Mutations in a nanobody against a bacterial tRNA-binding domain

The target was the tRNA-binding domain of the phenylalanine–tRNA ligase beta subunit from Porphyromonas gingivalis.

Target sequence: RGGLRGLVIGHVLTCEEHPNSDHLHITTVDVGADAPLQIVCGAPNVAAGQKVVVATVGTTLYHGEEEFAIKKSKIRGVESFGMICSEVEIGVGSSNDGTIVLPSDAPVGMPAA

Starting nanobody, numbered sequentially along the chain: EVQLVESGGGLVQPGGSLTLSCAASGFSIIYANLAWYRQAPGKKRELVAFIIHLGGTSYMDSVKGRFTISRDNAKNSVYLQMNSLRAEDTAVYYCAADSYTLEEDSWGQGTLVTVSS

Here is the predicted structure of the unmutated complex.
Amino acid sequence: RGGLRGLVIGHVLTCEEHPNSDHLHITTVDVGADAPLQIVCGAPNVAAGQKVVVATVGTTLYHGEEEFAIKKSKIRGVESFGMICSEVEIGVGSSNDGTIVLPSDAPVGMPAA
Amino acid sequence: EVQLVESGGGLVQPGGSLTLSCAASGFSIIYANLAWYRQAPGKKRELVAFIIHLGGTSYMDSVKGRFTISRDNAKNSVYLQMNSLRAEDTAVYYCAADSYTLEEDSWGQGTLVTVSS
């Protein structure tokens, strides 16, 4: 509840190394909107072609009783318009080791449930 | 108000150890990427160590194996453990953060580390 509202299924279209970090990638992600989103991602498993869970700008995430709003940000100097989420970040598991990868038939732009 | 406050700097002999701390306030570091930079007199500021919100770390070559960056999200703090210190490590050390929950980077005011006999 609450923590899953505003999360959408995305399709990673491109995934390139970040110029300023070997742990970060610059992705473009289709979330069913007019244009794909640029999202900087630190998950070691992120790759083009994956279906992922995206917290878009304005999404509220919860950690315990605290609320955290996702903002348009700069990550090591590169703009990011959201966050690609791990299991812990959306409260569906204990893994924070990488991004959630959904089945290939997951419907882009639909709420992630 | 978003703030980062470094502490733990001081005078230490070559070969010694020192732990720097950086306390964040006004935001949670849970979704943040954190870094330590340093600047010696007359030199450019350089990235020393970096830790992403998922835990991956990177170090400049000259400190690899001697320095360890770590984070404690519950204490809203980031640390730099500095071992086997050398005179070349003398600098003002700065804590910096960027985050998926912040529009702009945040920087501390710095803490001085002097490595000298």
């Amino acid at each position: 509840r609450g923590g899953l509202r505003g999360l959408v299924i995305g399709h990673v279209l491109t995934c390139e190394e970040h110029p300023n970090s070997d742990h970060l990638h610059i992705t473009t992600v289709d979330v069913g909107a007019d244009a794909p989103l640029q999202i900087v991602c630190g998950a070691p498993n992120v790759a083009a072609g994956q279906k992922v869970v995206v917290a878009t700008v304005g999404t509220t995430l919860y950690h315990g009783e605290e609320e955290f709003a996702i903002k348009k940000s700069k990550i090591r100097g590169v703009e990011s318009f959201g966050m690609i989420c791990s299991e812990v970040e959306i409260g569906v598991g204990s893994s924070n080791d990488g991004t959630i990868v959904l089945p290939s038939d997951a419907p882009v732009g639909m709420p992630a449930a | 108000e978003v703030q980062l406050v470094e502490s733990g700097g001081g005078l230490v002999q070559p070969g010694g150890s020192l732990t720097l701390s950086c306390a964040a306030s006004g935001f949670s570091i849970i979704y943040a990427n954190l870094a330590w930079y340093r600047q010696a007199p007359g030199k450019k500021r350089e990235l020393v160590a970096f830790i992403i919100h998922l835990g991956g770390t990177s170090y400049m070559d000259s400190v690899k194996g001697r320095f360890t960056i770590s984070r404690d999200n519950a204490k809203n703090s980031v640390y730099l453990q500095m071992n086997s210190l050398r005179a070349e490590d003398t600098a003002v050390y700065y804590c910096a953060a960027d985050s998926y929950t912040l529009e702009e980077d945040s920087w501390g005011q710095g803490t001085l580390v002097t490595v000298s006999s």

All structures and changes in binding described here were predicted by a computational model, not measured.

The first variant carried T101V in the binder's CDR3, where threonine lightly touched target residues F68, A69, I70 and K71. Predicted binding was reduced, and the starting design was kept. Valine, similar in shape but lacking the hydroxyl, made the same faint contacts, which left the loss unexplained.

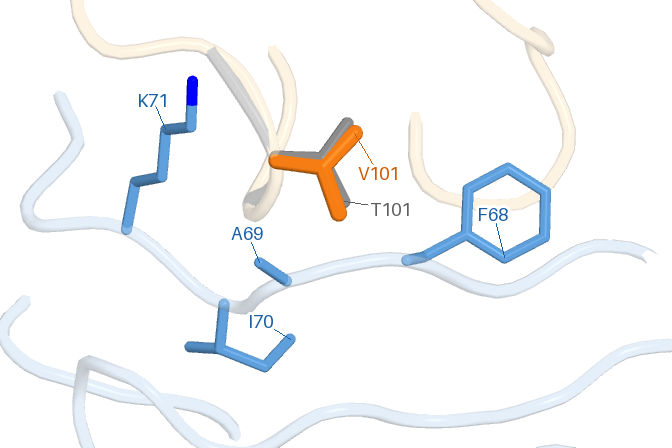
T101V beside target F68, A69, I70 and K71, with the old side chain in gray, the new one in orange and target residues in blue. Here and below, any dashes link polar atoms that lie close in one sampled model; some don't hold up in repeat predictions, and the text doesn't count them.

L54W enlarged a CDR2 leucine that rested against target A43 and N96. Predicted binding was essentially unchanged, and leucine stayed. Tryptophan also reached target G42, P44, S86 and G98, while binder Y31 lost contact with target L61. Covering more of these loops was apparently not enough to help.

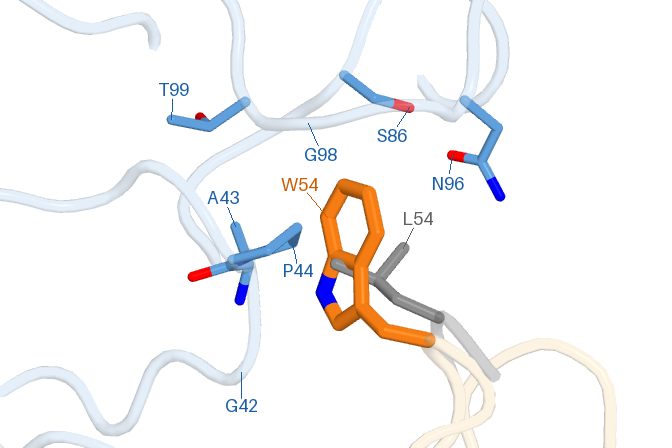
L54W among target G42, A43, P44, S86, N96 and G98.

H53N/G56N altered a CDR2 histidine that hydrogen-bonded to target E89 and a glycine that grazed target H23. The result was a predicted gain, and this became the best design so far. N53 kept the bond to E89, and N56 supplied a side chain to lie against H23. Binder L54, Y100 and T101 gained contacts with target G98, V40 and F68, respectively, although binder I30 left F68. A closer overall fit may have been responsible, but neither mutation could be credited alone.

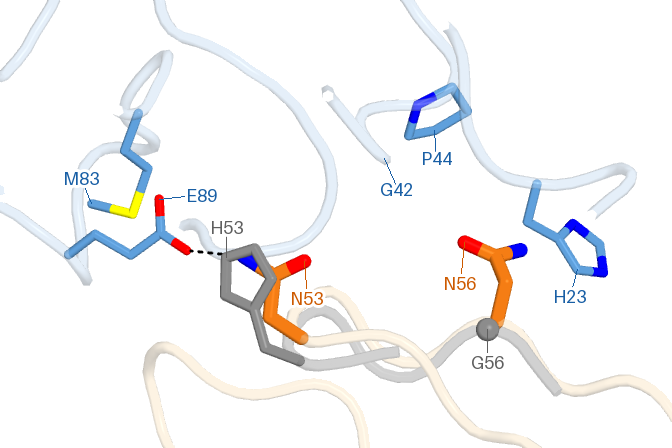
H53N/G56N with target H23, G42, P44, M83 and E89.

L102H replaced a CDR3 leucine at the fringe of target K71, K72 and S73. The variant was expected to be a weaker binder and was dropped. Histidine stayed just as peripheral, but binder I52, Y100 and E103 lost their respective contacts with target H23, V40 and K71, suggesting an indirect effect.

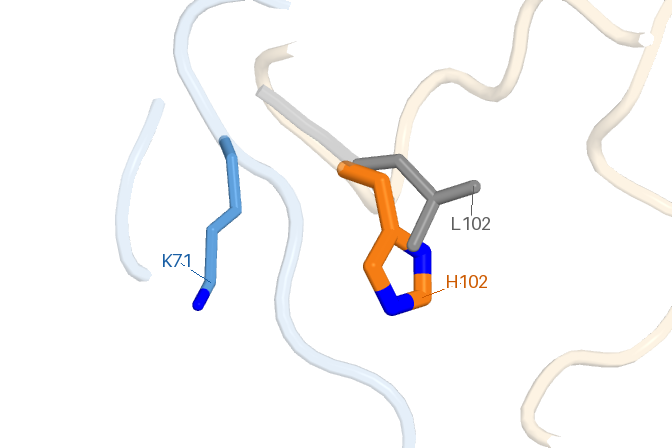
L102H next to target K71.

I52T/E103T changed a CDR2 isoleucine nestled against target H23, L24 and G42, and a CDR3 glutamate lying against target K71. The predicted effect was negative, and neither mutation was kept. T103 still met K71, but the smaller T52 only skimmed its neighbors. Binder N56 gained a hydrogen bond to the target G42 backbone, whereas framework Y37 lost its bond to target R76 and binder Y100 left target V40. The cost may have come from this wider rearrangement.

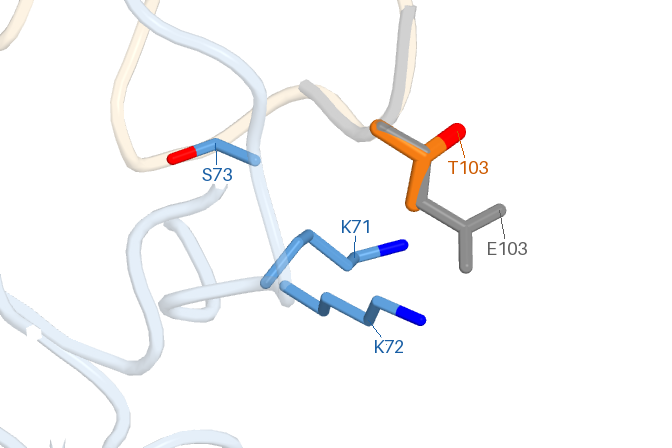
E103T with target K71, K72 and S73.

In I30T/E103S, the original CDR1 isoleucine contacted target V88, and the glutamate contacted target K71. The pair was predicted to be tolerated, with no advantage to carry forward. T30 lay against target E89, and S103 scarcely reached the lysine. Binder S28 gained contact with target H63 as binder F50 lost target L24. A negative charge beside K71 appeared dispensable.

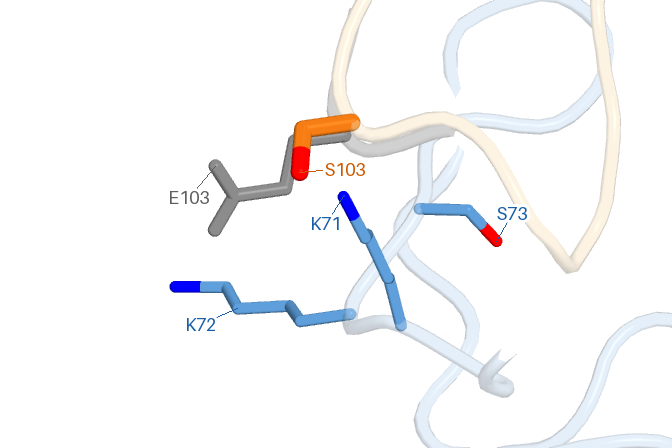
E103S near target K71, K72 and S73.

N56L/D98E replaced the asparagine against target H23 and a CDR3 aspartate that touched target I75 and hydrogen-bonded to the target R76 backbone. Predicted binding stayed about level, so the best design so far stood. L56 added target P44, and the longer E98 preserved the hydrogen bond while also leaning on R76. Binder Y100 lost contact with target V40 and I75, possibly offsetting these additions.

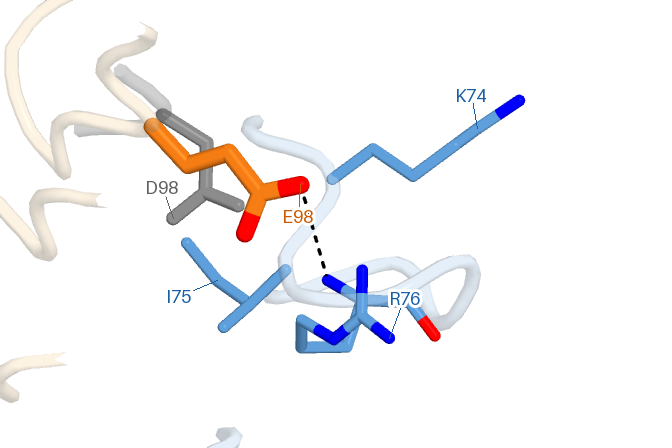
D98E alongside target K74, I75 and R76.

N33F put an aromatic ring in CDR1, where asparagine had only brushed target I75. Predicted binding was improved, and the mutation joined H53N/G56N in the best design so far. Phenylalanine bridged target L24 and I75, while binder Y100 traded contacts with target V40 and I75 for G82. The ring probably suited these aliphatic side chains because it could cover nonpolar surface that a short, polar amide left exposed.

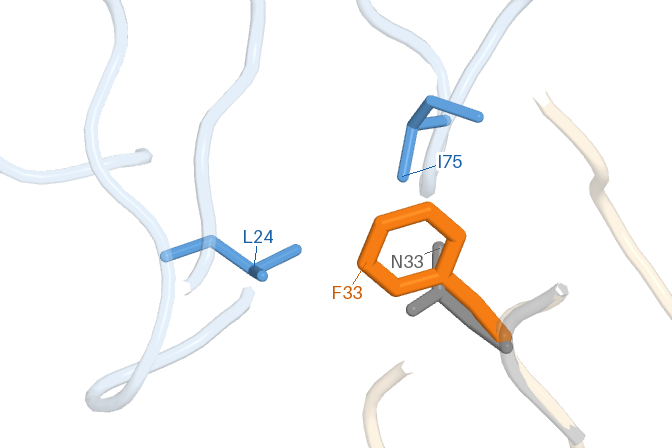
N33F with target L24 and I75.

L102E introduced a negative charge where leucine made glancing contact with target K71, K72 and S73. The predicted effect was probably negative, and leucine was retained. Despite the nearby lysines, glutamate engaged the target no more closely, and binder I52 drew away from target H23 and L24. Placing opposite charges near each other did not ensure a useful interaction.

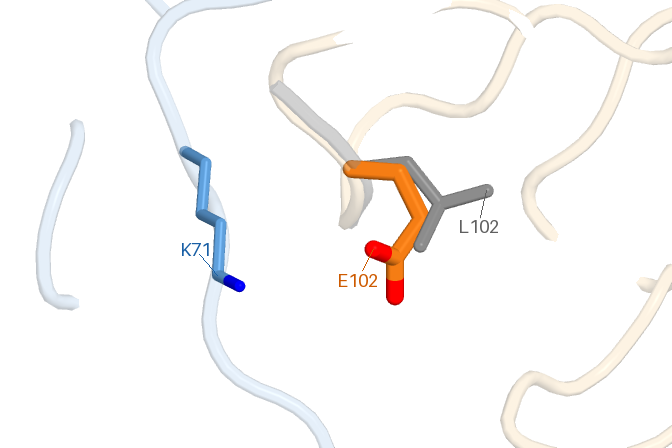
L102E beside target K71.

I52D/S58T changed the isoleucine against target H23, L24 and G42, together with a CDR2 serine just touching H23. Predicted binding was about the same, and the pair was not adopted. T58 formed a hydrogen bond to H23, while D52 made only slight contacts. Binder F50 and L54 lost target L24 and G98, respectively. The new bond may have compensated for looser packing.

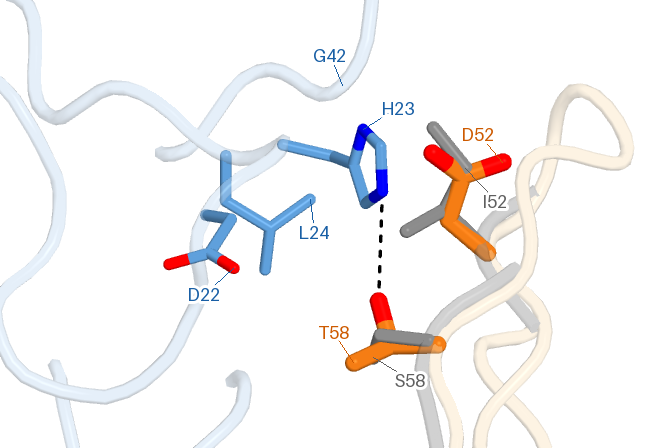
I52D/S58T with target D22, H23, L24 and G42.

F50M exchanged a CDR2 ring resting on target L24 and R76 for a flexible side chain. The predicted effect was neutral, and phenylalanine stayed. Methionine kept only the R76 contact, but binder Y31 gained a hydrogen bond to the target E89 backbone and binder Y100 regained target V40. An aromatic ring did not seem essential here.

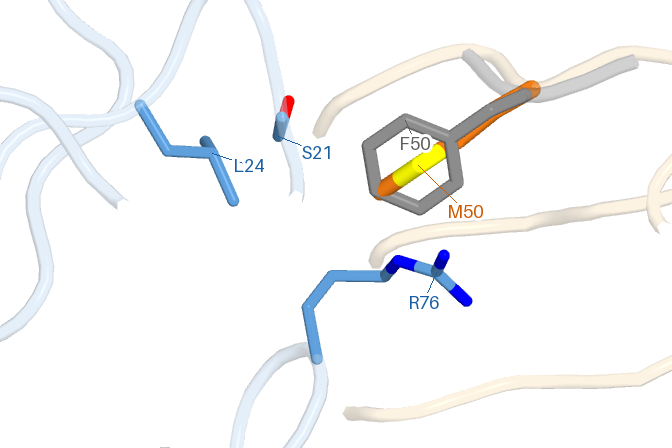
F50M near target S21, L24 and R76.

F33N/I52S removed the ring spanning target L24 and I75 and shortened the side chain against target H23, L24 and G42. A large predicted loss followed, and the variant was discarded. Both new residues hardly reached the target, and binder Y37 lost its hydrogen bond to target R76. New contacts from binder N56 and Y100 did not make up the difference. Reversing N33F probably explained part of the loss, and stripping both nonpolar groups from around L24 may have deepened it.

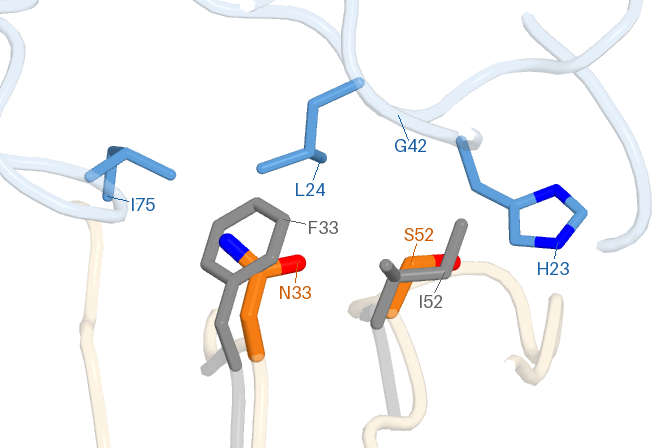
F33N/I52S with target H23, L24, G42 and I75.

S28M lengthened a CDR1 serine that sat against target F68. There was no appreciable predicted gain or loss, so serine remained. Methionine added target H63, and binder Y31 bonded to the target E89 backbone, while binder L54 lost target G98. Extra contact at this part of the surface seemed to count for little.

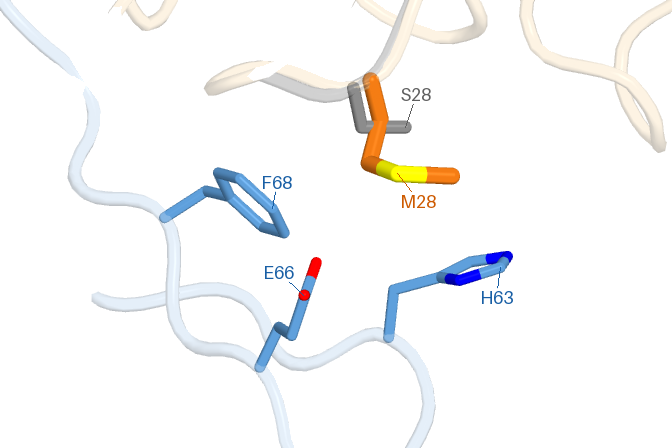
S28M beside target H63, E66 and F68.

F33V/D98V replaced the ring on target L24 and I75 and the aspartate that met I75 and bonded to the target R76 backbone. The pair was predicted to be severely damaging and was rejected. The binder could not be placed reliably on the target, so no new contacts could be assigned. Valine has neither the reach of phenylalanine nor a side chain capable of hydrogen bonding, and either deficit could have mattered.

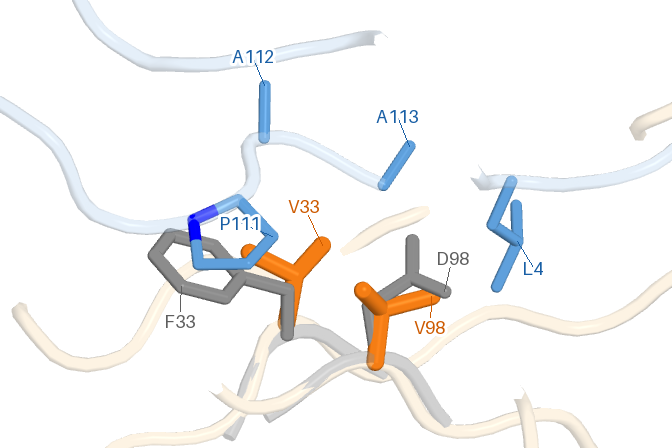
F33V/D98V, with the old binder laid onto the new pose and target L4, P111, A112 and A113 drawn.

L54H changed the CDR2 leucine then in contact with target A43, N96 and G98. It was predicted to be slightly advantageous and was carried into the best design so far. Histidine kept those neighbors, added target G42 and hydrogen-bonded to both the backbone and side chain of N96. Since the bulkier tryptophan had brought no benefit, polar pairing was a likelier explanation than size.

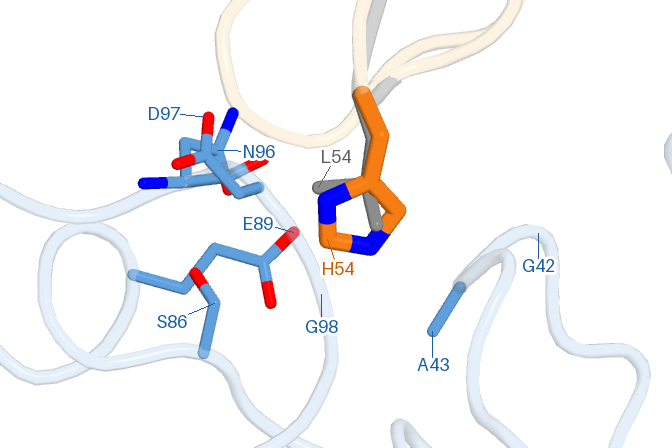
L54H among target G42, A43, S86, E89, N96, D97 and G98.

E103T, this time alone, shortened the glutamate lying against target K71. Predicted binding was effectively unchanged, and glutamate was kept. Threonine only skirted target K71 through K74, and binder I30 shifted from target H63 to V88. This pointed to I52T as the likelier source of the earlier I52T/E103T loss, although the surrounding design had since changed.

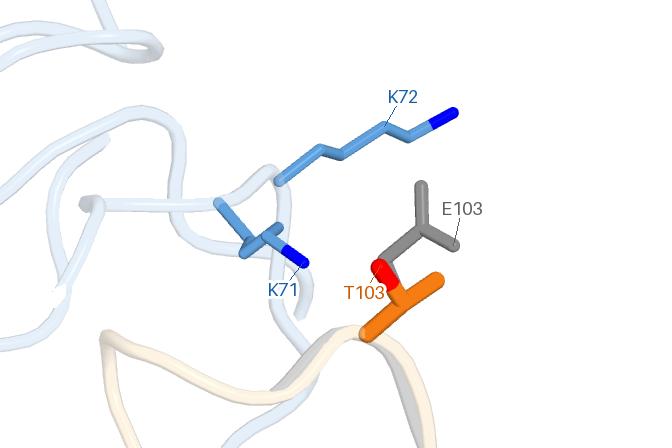
E103T next to target K71 and K72.

H54L/T57A replaced the histidine bonded to target N96 and a CDR2 threonine whose backbone bonded to target H23. This variant was expected to be a weaker binder and was set aside. Alanine preserved the backbone bond, but leucine held only target A43 and G98. Binder N53 also lost its backbone bond to N96, and binder T101 left target F68. Losing the bonds around N96 was a plausible cause, though T57A may have contributed.

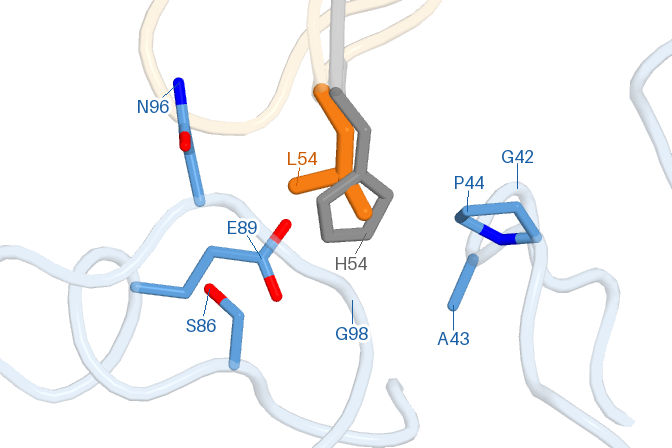
H54L with target G42, A43, P44, S86, E89, N96 and G98.

I52D/L102N made polar both the isoleucine against target H23, L24 and G42 and the leucine bordering target K71, K72 and S73. The combination was predicted to be tolerated, without displacing the best design so far. D52 hydrogen-bonded to H23, and N102 remained peripheral. Binder F50 gained contact with H23 as binder T57 lost its backbone bond there. Polar bonding to that histidine may again have substituted for isoleucine's packing.

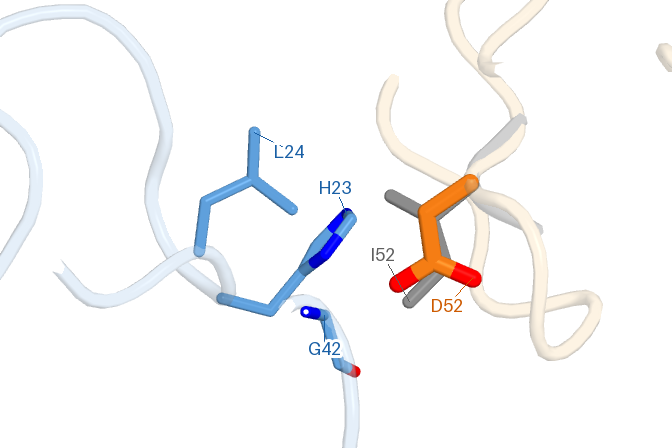
I52D beside target H23, L24 and G42.

Y31I replaced a CDR1 tyrosine lying across target L61, F68, M83 and E89. Predicted binding was reduced, and tyrosine was retained. Isoleucine kept the other neighbors but fell short of L61, and binder F50 lost target L24. The broad ring probably covered this largely nonpolar patch better than a compact, branched side chain.

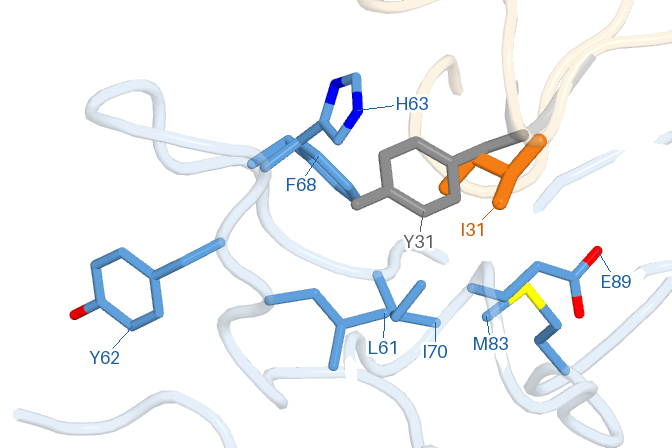
Y31I among target L61, Y62, H63, F68, I70, M83 and E89.

The best design overall carried N33F/H53N/L54H/G56N. Its interface was predicted with confidence, and it was expected to be a far stronger binder than the starting nanobody.

Final sequence: EVQLVESGGGLVQPGGSLTLSCAASGFSIIYAFLAWYRQAPGKKRELVAFIINHGNTSYMDSVKGRFTISRDNAKNSVYLQMNSLRAEDTAVYYCAADSYTLEEDSWGQGTLVTVSS

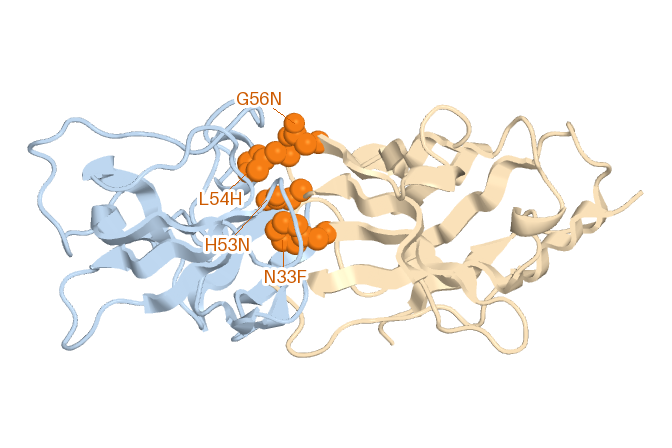
The whole final complex, with the target in pale blue, the binder in pale orange and side chains that differ from the start as orange spheres.

Against this target, the predictions favored aromatic side chains in CDR1: tyrosine at binder position 31 over target L61, F68 and M83, and phenylalanine at 33 across target L24 and I75. In CDR2 they favored polar residues, with histidine at 54 bonding to target N96 and asparagines at 53 and 56, introduced together, meeting target E89 and H23. The modelled interface also rested on binder Y37 and D98 bonding to target R76, and on binder Y100 bonding to the backbone at target V40 and K71, although neither of these tyrosines was varied.

The predictions allowed latitude at binder positions 28, 30, 50 and 103, but did not reward added bulk at 28 or 54. In paired mutations, they accepted glutamate at 98, and aspartate at 52 when a new hydrogen bond to target H23 appeared. They argued against shrinking the rings at 31 and 33, and against the combinations that put threonine or serine at 52 or valine at 98. Even at lightly touching CDR3 positions, they favored avoiding valine at 101 and histidine, and probably glutamate, at 102.